# Designing a nanobody against a GIY-YIG domain

The target was a GIY-YIG domain-containing protein from a Marinilabiliales bacterium.

Target sequence: MKTMYVYILQCNDSTYYTGVTNDIERRLAEHSSGVNKTCYTYKRRPVKLLFFESYSDAVIAIEYEKKIKRWSRRKKEALIKGEYESLPKLSKKHFKS

Starting nanobody: QVQLQESGGGLVQPGGSLRLSCAASGTVSEFYIMGWYRQAPGKERELVASIQNNGRAKYAESVEGRFTISRDNVKNTLYLQMNSLKPEDTAMYYCRDLSTLSWGQGTQVTVSS

Modelled complex:
Amino acid sequence: MKTMYVYILQCNDSTYYTGVTNDIERRLAEHSSGVNKTCYTYKRRPVKLLFFESYSDAVIAIEYEKKIKRWSRRKKEALIKGEYESLPKLSKKHFKS
Amino acid sequence: QVQLQESGGGLVQPGGSLRLSCAASGTVSEFYIMGWYRQAPGKERELVASIQNNGRAKYAESVEGRFTISRDNVKNTLYLQMNSLKPEDTAMYYCRDLSTLSWGQGTQVTVSS
Repeated sequence: MKTMYVYILQCNDSTYYTGVTNDIERRLAEHSSGVNKTCYTYKRRPVKLLFFESYSDAVIAIEYEKKIKRWSRRKKEALIKGEYESLPKLSKKHFKS
Repeated sequence: QVQLQESGGGLVQPGGSLRLSCAASGTVSEFYIMGWYRQAPGKERELVASIQNNGRAKYAESVEGRFTISRDNVKNTLYLQMNSLKPEDTAMYYCRDLSTLSWGQGTQVTVSS
């Protein structure tokens, strides 16, 4: 069982990128250095890490990444700011503690 | 573009307390994540605590219950309250902007009788 991280980056064009990884610092460094030229973030560097959350279950982490990825800009910003009342019930559950 | 300056390190007896500060200046993101790292002689730099803009904090197991990370978003200052200090807490402590992976210069903490 390995810790997984769901994270949100802000790109240079002010768009958001949502991802999941087992090593947040390595992945942020990879995004920033541009190791993957086909990645959404490659042409939108520099990027900034605005949010991350850890999960002990990889299946749960992947499920949440997929859900958060589809959220509107407003919902992602609410998550980043900790304004949980405006978020879907599932997300409120994860961010109360 | 972010410049980080630590302060508050020093010599303290076992069981004592210190409060570290990190002033952030330059271009500071509205939503940023900050952390404290430490490096003891001959060891790798390790994450001690992190705090996100939403106030969520996380701690290394070795310091949980003794250290408290906090931030003042008006002053753009990060704090680490260190209580019940032990000799093994002796290290250079670094402030870090985790949003951009930028480092501060460090402040020495020495816990010795």

All structures and binding outcomes here were predicted by computer rather than measured.

## The L49–F52 strand and nearby helices

The first candidate carried I33V in CDR1 (residues are numbered sequentially along each chain). The binder's I33 had packed against target L49, L50, F51 and F52. The binder with I33V was a predicted hit comparable to the starting design, which remained the incumbent, or best design so far. Valine lost touch with F51 but kept the rest, suggesting that a smaller branched side chain could cover the important part of this hydrophobic patch.

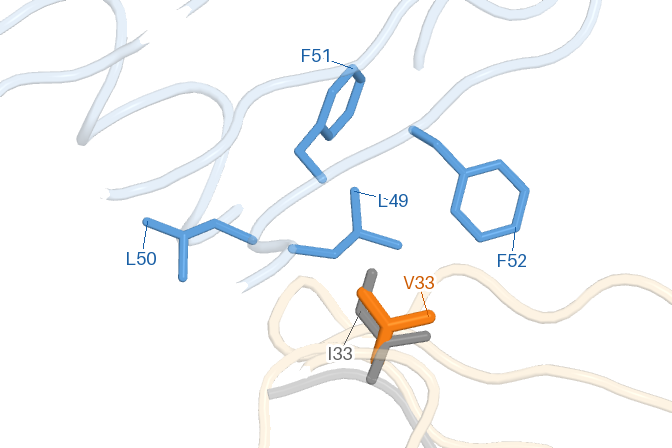
I33V beside target L49, L50, F51 and F52, with the old side chain in gray, the new one in orange and target residues in blue. In every panel, a dashed line is a polar contact in that particular model; the text counts only contacts that most of the models share.

Next came L101E in CDR3, where leucine had rested on L28 and A29 of a target helix. With this substitution, the target was predicted to be held far more weakly, and the incumbent stayed. No reliable bound structure emerged. Plausibly, a carboxylate was a poor partner for a nonpolar patch so close to the target's acidic E25.

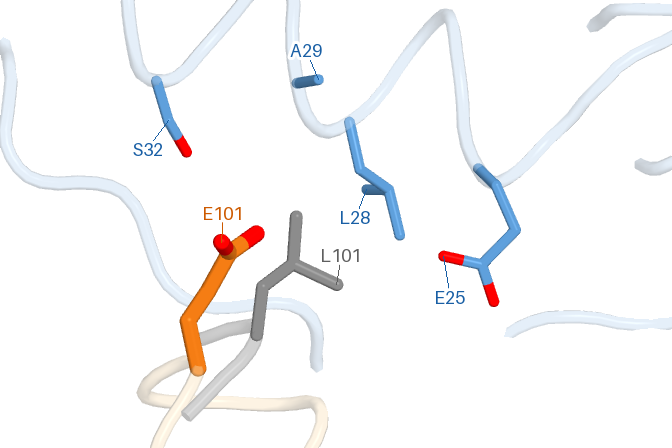
L101E with target E25, L28, A29 and S32.

In CDR2, N53L replaced an asparagine that only grazed target I80. The model expected binding to rise, and this candidate became the incumbent. Leucine packed against target K81, while the binder's Y32 gained contact with I80. Lysine carries its charge at the end of a hydrocarbon stem, which probably offered leucine a suitable nonpolar surface.

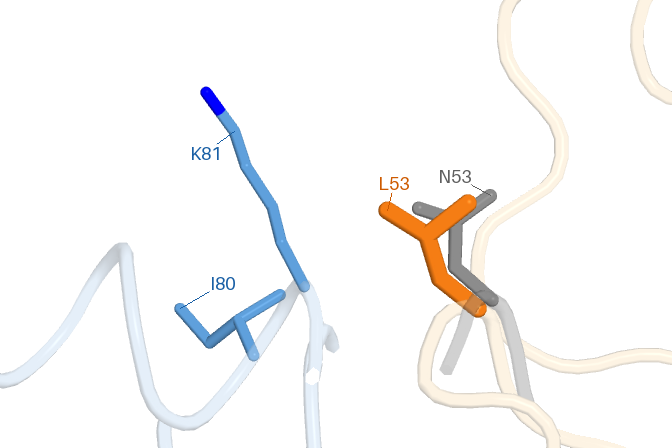
N53L with target I80 and K81.

## Backbone contacts and the L28 patch

The following candidate combined I33M with N54D. The binder's I33 had covered target L49 through F52, and its N54 had made a backbone-to-backbone hydrogen bond with target I80. Predicted engagement with the target faded sharply, and both substitutions were discarded. The model could not place this binder with confidence. A longer side chain may have crowded the strand, or a new charge may have disturbed CDR2, but the paired test could not distinguish these possibilities.

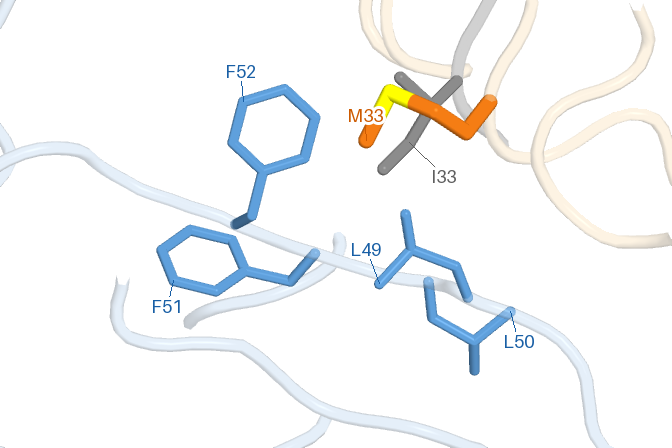
I33M against target L49, L50, F51 and F52.

R56F and S99R were also tried together. The binder's R56 had formed a salt bridge with target E53, while S99 had packed on target L49 and hydrogen-bonded to its backbone. This variant's binding was assessed as far weaker than the incumbent's, so it was set aside. There was no trustworthy pose to inspect. Phenylalanine could not form the salt bridge, and arginine may have been too large for serine's close approach to the strand, but neither could be blamed individually.

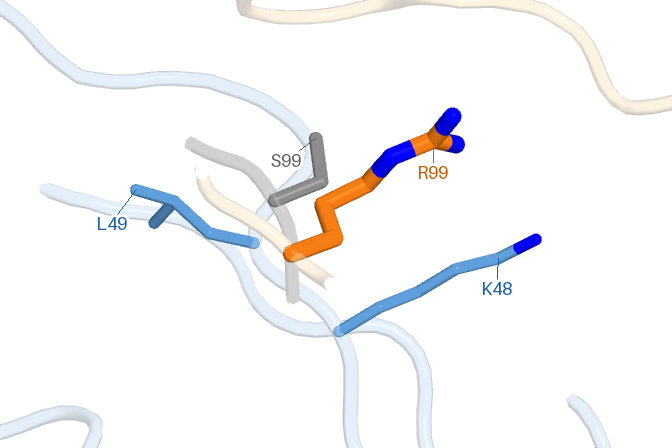
S99R near target K48 and L49, with the variant laid onto the earlier design's pose.

L101V shortened the CDR3 leucine that lay against target L28. This binder was predicted to be a weaker hit than the incumbent and was dropped. Valine made no lasting contact with the target, and the binder's S99 stopped packing on L49. Nonpolar character alone was apparently insufficient: the side chain also needed to reach the helix.

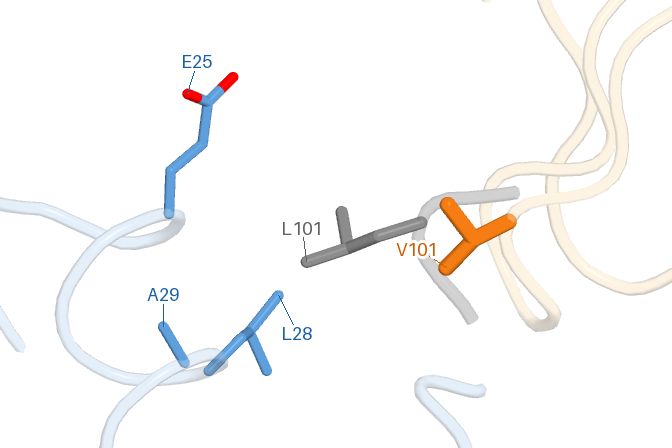
L101V with target E25, L28 and A29.

Q52M altered a CDR2 glutamine that both packed on target F52 and hydrogen-bonded to its backbone. With methionine there, the modelled hold on the target was much weaker, and glutamine was retained. Methionine packed on target F51 instead. The binder's K58 gained a salt bridge to E53 but lost its hydrogen bond to S54, and S99 lost its packing on L49. Although similar to glutamine in length, methionine lacks the amide, so the missing bond to the target's backbone was a likely cause.

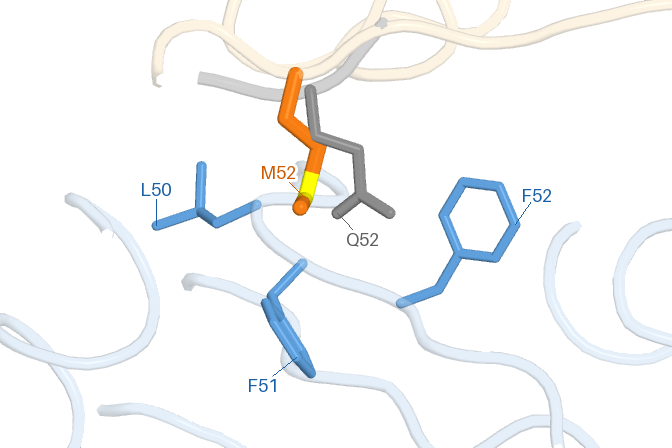
Q52M with target L50, F51 and F52.

## Around target F52 and K81

I33V returned, this time alongside K58R. In the incumbent, I33 had packed along target L49 to F52, and K58 had hydrogen-bonded to target S54. The model expected binding to rise for this pair, and both were carried forward in the new incumbent. Valine touched L49 and F52, while arginine packed on F52 and formed a salt bridge with E53. Its flat, charged guanidinium group suits an aromatic ring next to an acid. Since I33V alone had been neutral, K58R was the likelier source of the gain, although that earlier test had used a different background.

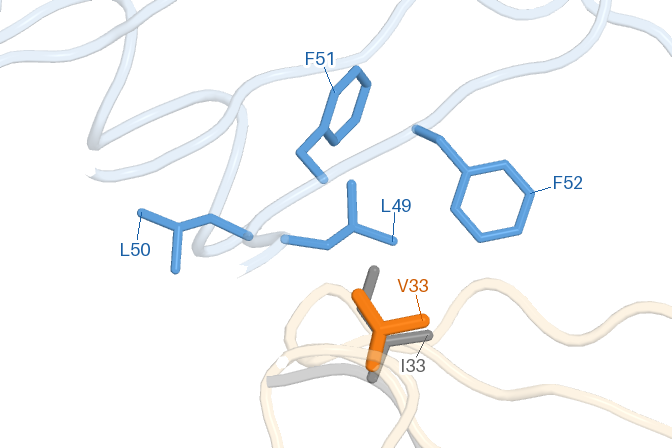
I33V beside target L49, L50, F51 and F52.

L53Q put a polar side chain where the binder's leucine had packed on target K81. Engagement with the target was predicted to fade, so leucine stayed. Glutamine merely brushed I80 and K81, and a new hydrogen bond from the binder's R58 to target S54 evidently did not compensate. Both asparagine and glutamine had now ranked below leucine, supporting the inference that this site preferred nonpolar packing to an amide.

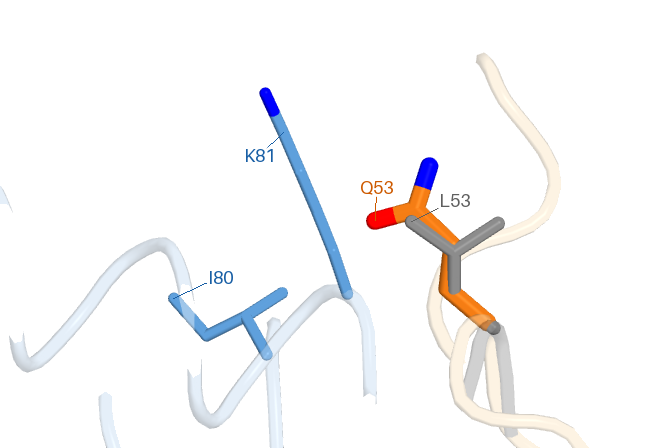
L53Q with target I80 and K81.

## CDR3 and the E25 helix

L101Q replaced the leucine in contact with target L28. Its computed binding was on par with that of the incumbent, which was kept. Glutamine still packed on L28 and added a hydrogen bond to target S32, while the binder's L98 lost its packing on E25. Glutamine reaches farther than valine and lacks glutamate's charge, which may explain why it was tolerated.

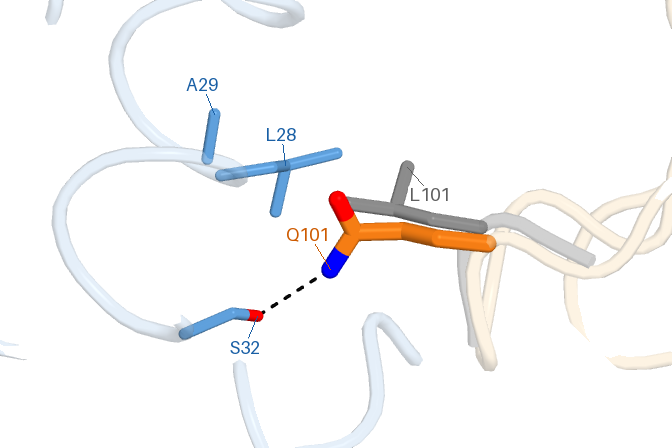
L101Q with target L28, A29 and S32.

Another candidate paired S50R with S99Y. The binder's S50 had made only glancing contact with target F52, whereas S99 had hydrogen-bonded to the backbone of target L49. This binder was a far weaker predicted hit than the incumbent, and neither substitution was kept. The model found no convincing way to dock it. Two small residues had become bulky, so crowding was plausible, though the responsible position remained unknown.

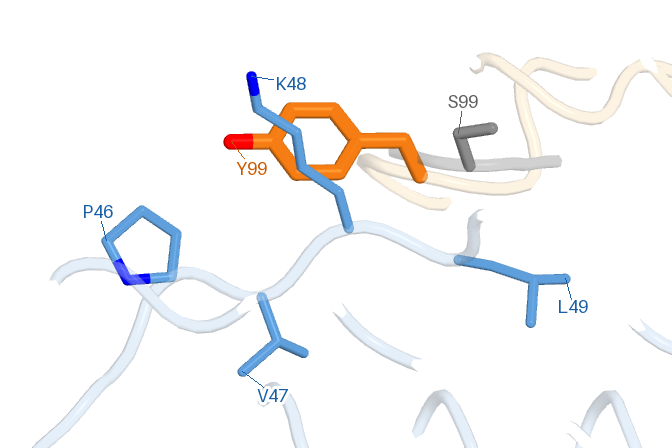
S99Y near target P46, V47, K48 and L49.

L98I moved the branch point of a CDR3 side chain that had packed on target E25. With isoleucine, the target was predicted to be held more tightly, and this candidate became the incumbent. The new residue only skimmed target L28 and L49, so its contacts did not explain the gain. An effect on the shape of the loop was possible but unproven.

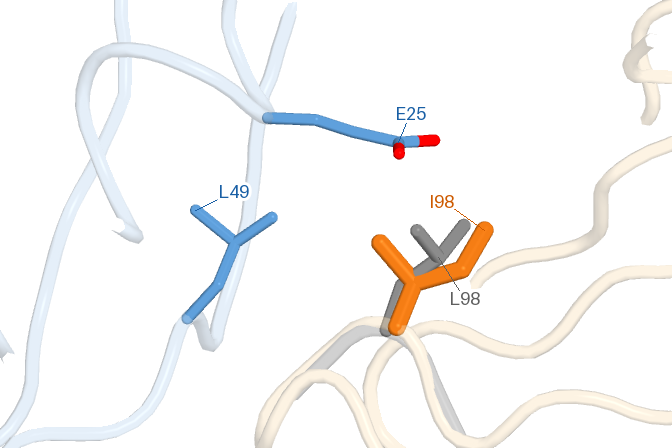
L98I with target E25 and L49.

L101Q was then tested on this background, in which the binder's L101 lay against target L28 and A29. The model expected binding to hold steady, and the incumbent kept its leucine. Glutamine again packed on L28 and hydrogen-bonded to S32, and the binder's R58 gained a hydrogen bond to target S54. The new polar contacts may simply have offset the lost packing on A29. An added hydrogen bond need not help, since its partners must first give up bonds to water.

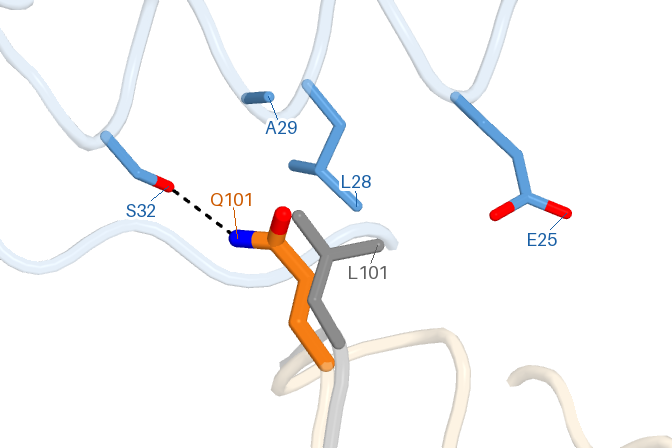
L101Q with target E25, L28, A29 and S32.

## Target E53 and the edges of the site

S29E and R56N made up the next candidate. The binder's S29 had no persistent target contact, and R56 by now only grazed target E53, K96 and S97. Predicted engagement remained about the same, so the incumbent was unchanged. Glutamate formed a salt bridge with target K48, and asparagine lightly touched E53. Either both substitutions mattered little or their effects cancelled. In either case, arginine at position 56 appeared dispensable in this combination.

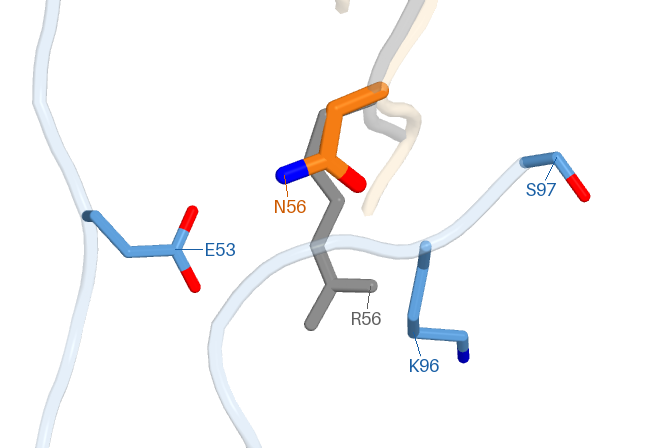
R56N with target E53, K96 and S97.

Q52F and R56W introduced two aromatic residues into CDR2. The binder's Q52 had packed on target F52 and hydrogen-bonded to its backbone, while R56 had lain loosely by target E53, K96 and S97. Binding was assessed as far weaker than the incumbent's, and the pair was rejected. No dependable complex was predicted. Loss of the glutamine amide would fit the earlier Q52M result, but the bulk of either ring could also have contributed.

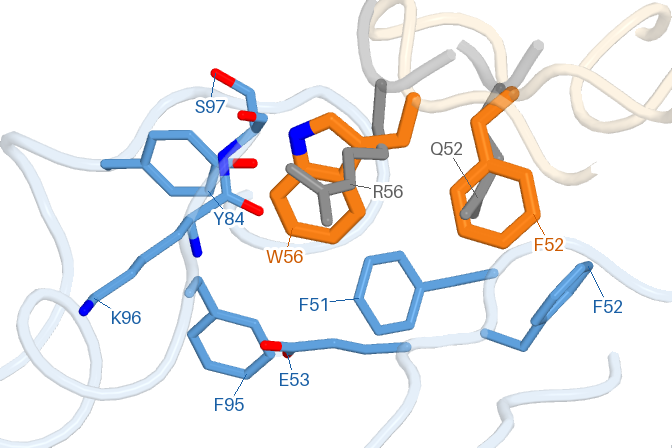
R56W and Q52F with target F51, F52, E53, Y84, F95, K96 and S97.

R58K was combined with L101M. The binder's R58 had packed on target F52 and S97 and formed a salt bridge with E53, while L101 had covered target L28 and A29. This binder was predicted to be a weaker hit, and the incumbent stood. Methionine preserved the packing on L28 and A29, whereas lysine made no stable contact. That pointed to the loss of arginine as the likelier cause, although the two substitutions were not separated.

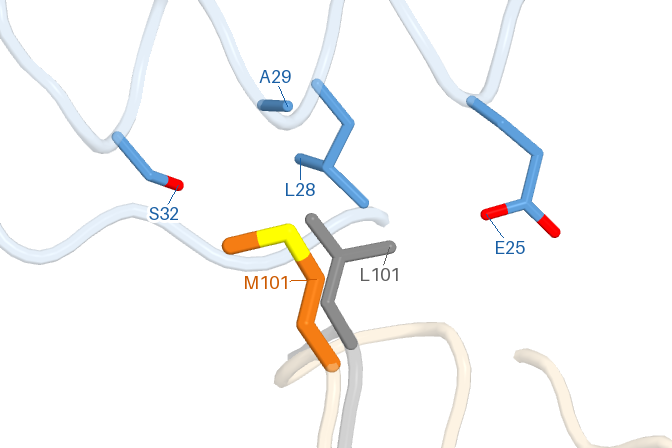
L101M with target E25, L28, A29 and S32.

## What the target wanted

The best design overall carried I33V, N53L, K58R and L98I. It had a confidently modelled interface and was predicted to bind far better than the starting nanobody.

Final sequence: QVQLQESGGGLVQPGGSLRLSCAASGTVSEFYVMGWYRQAPGKERELVASIQLNGRARYAESVEGRFTISRDNVKNTLYLQMNSLKPEDTAMYYCRDISTLSWGQGTQVTVSS

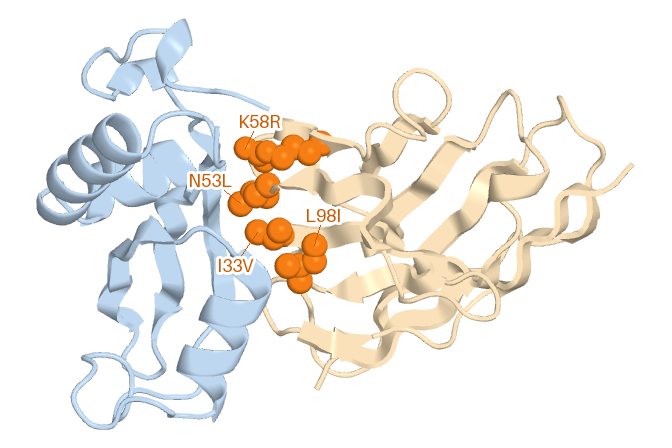
The whole final complex, with the target in pale blue, the binder in pale orange and side chains that differ from the start as orange spheres.

The predictions favored a binder anchored to the backbone of the target's strand, with Q52 hydrogen-bonding to target F52 and S99 to target L49. The binder's N54 added a backbone bond to target I80, and its Y37 and R96, which were never varied, met target E25 with a hydrogen bond and a salt bridge.

Around these anchors, the model favored close packing: valine or isoleucine at binder position 33 over target L49 and F52, Y32 against L50 and I80, and leucine at 53 against K81. Arginine appeared preferable to lysine at 58, where it engaged both F52 and E53, and isoleucine outranked leucine at 98. Position 101 seemed to need an uncharged side chain long enough to reach target L28, such as leucine or glutamine.

The predictions argued against losing the amide at binder position 52, returning to one at 53, or placing an acid or a short side chain at 101. Bulky residues at 50 and 99, aromatics at 56, and I33M with N54D also warranted caution, although those substitutions were tested only in pairs.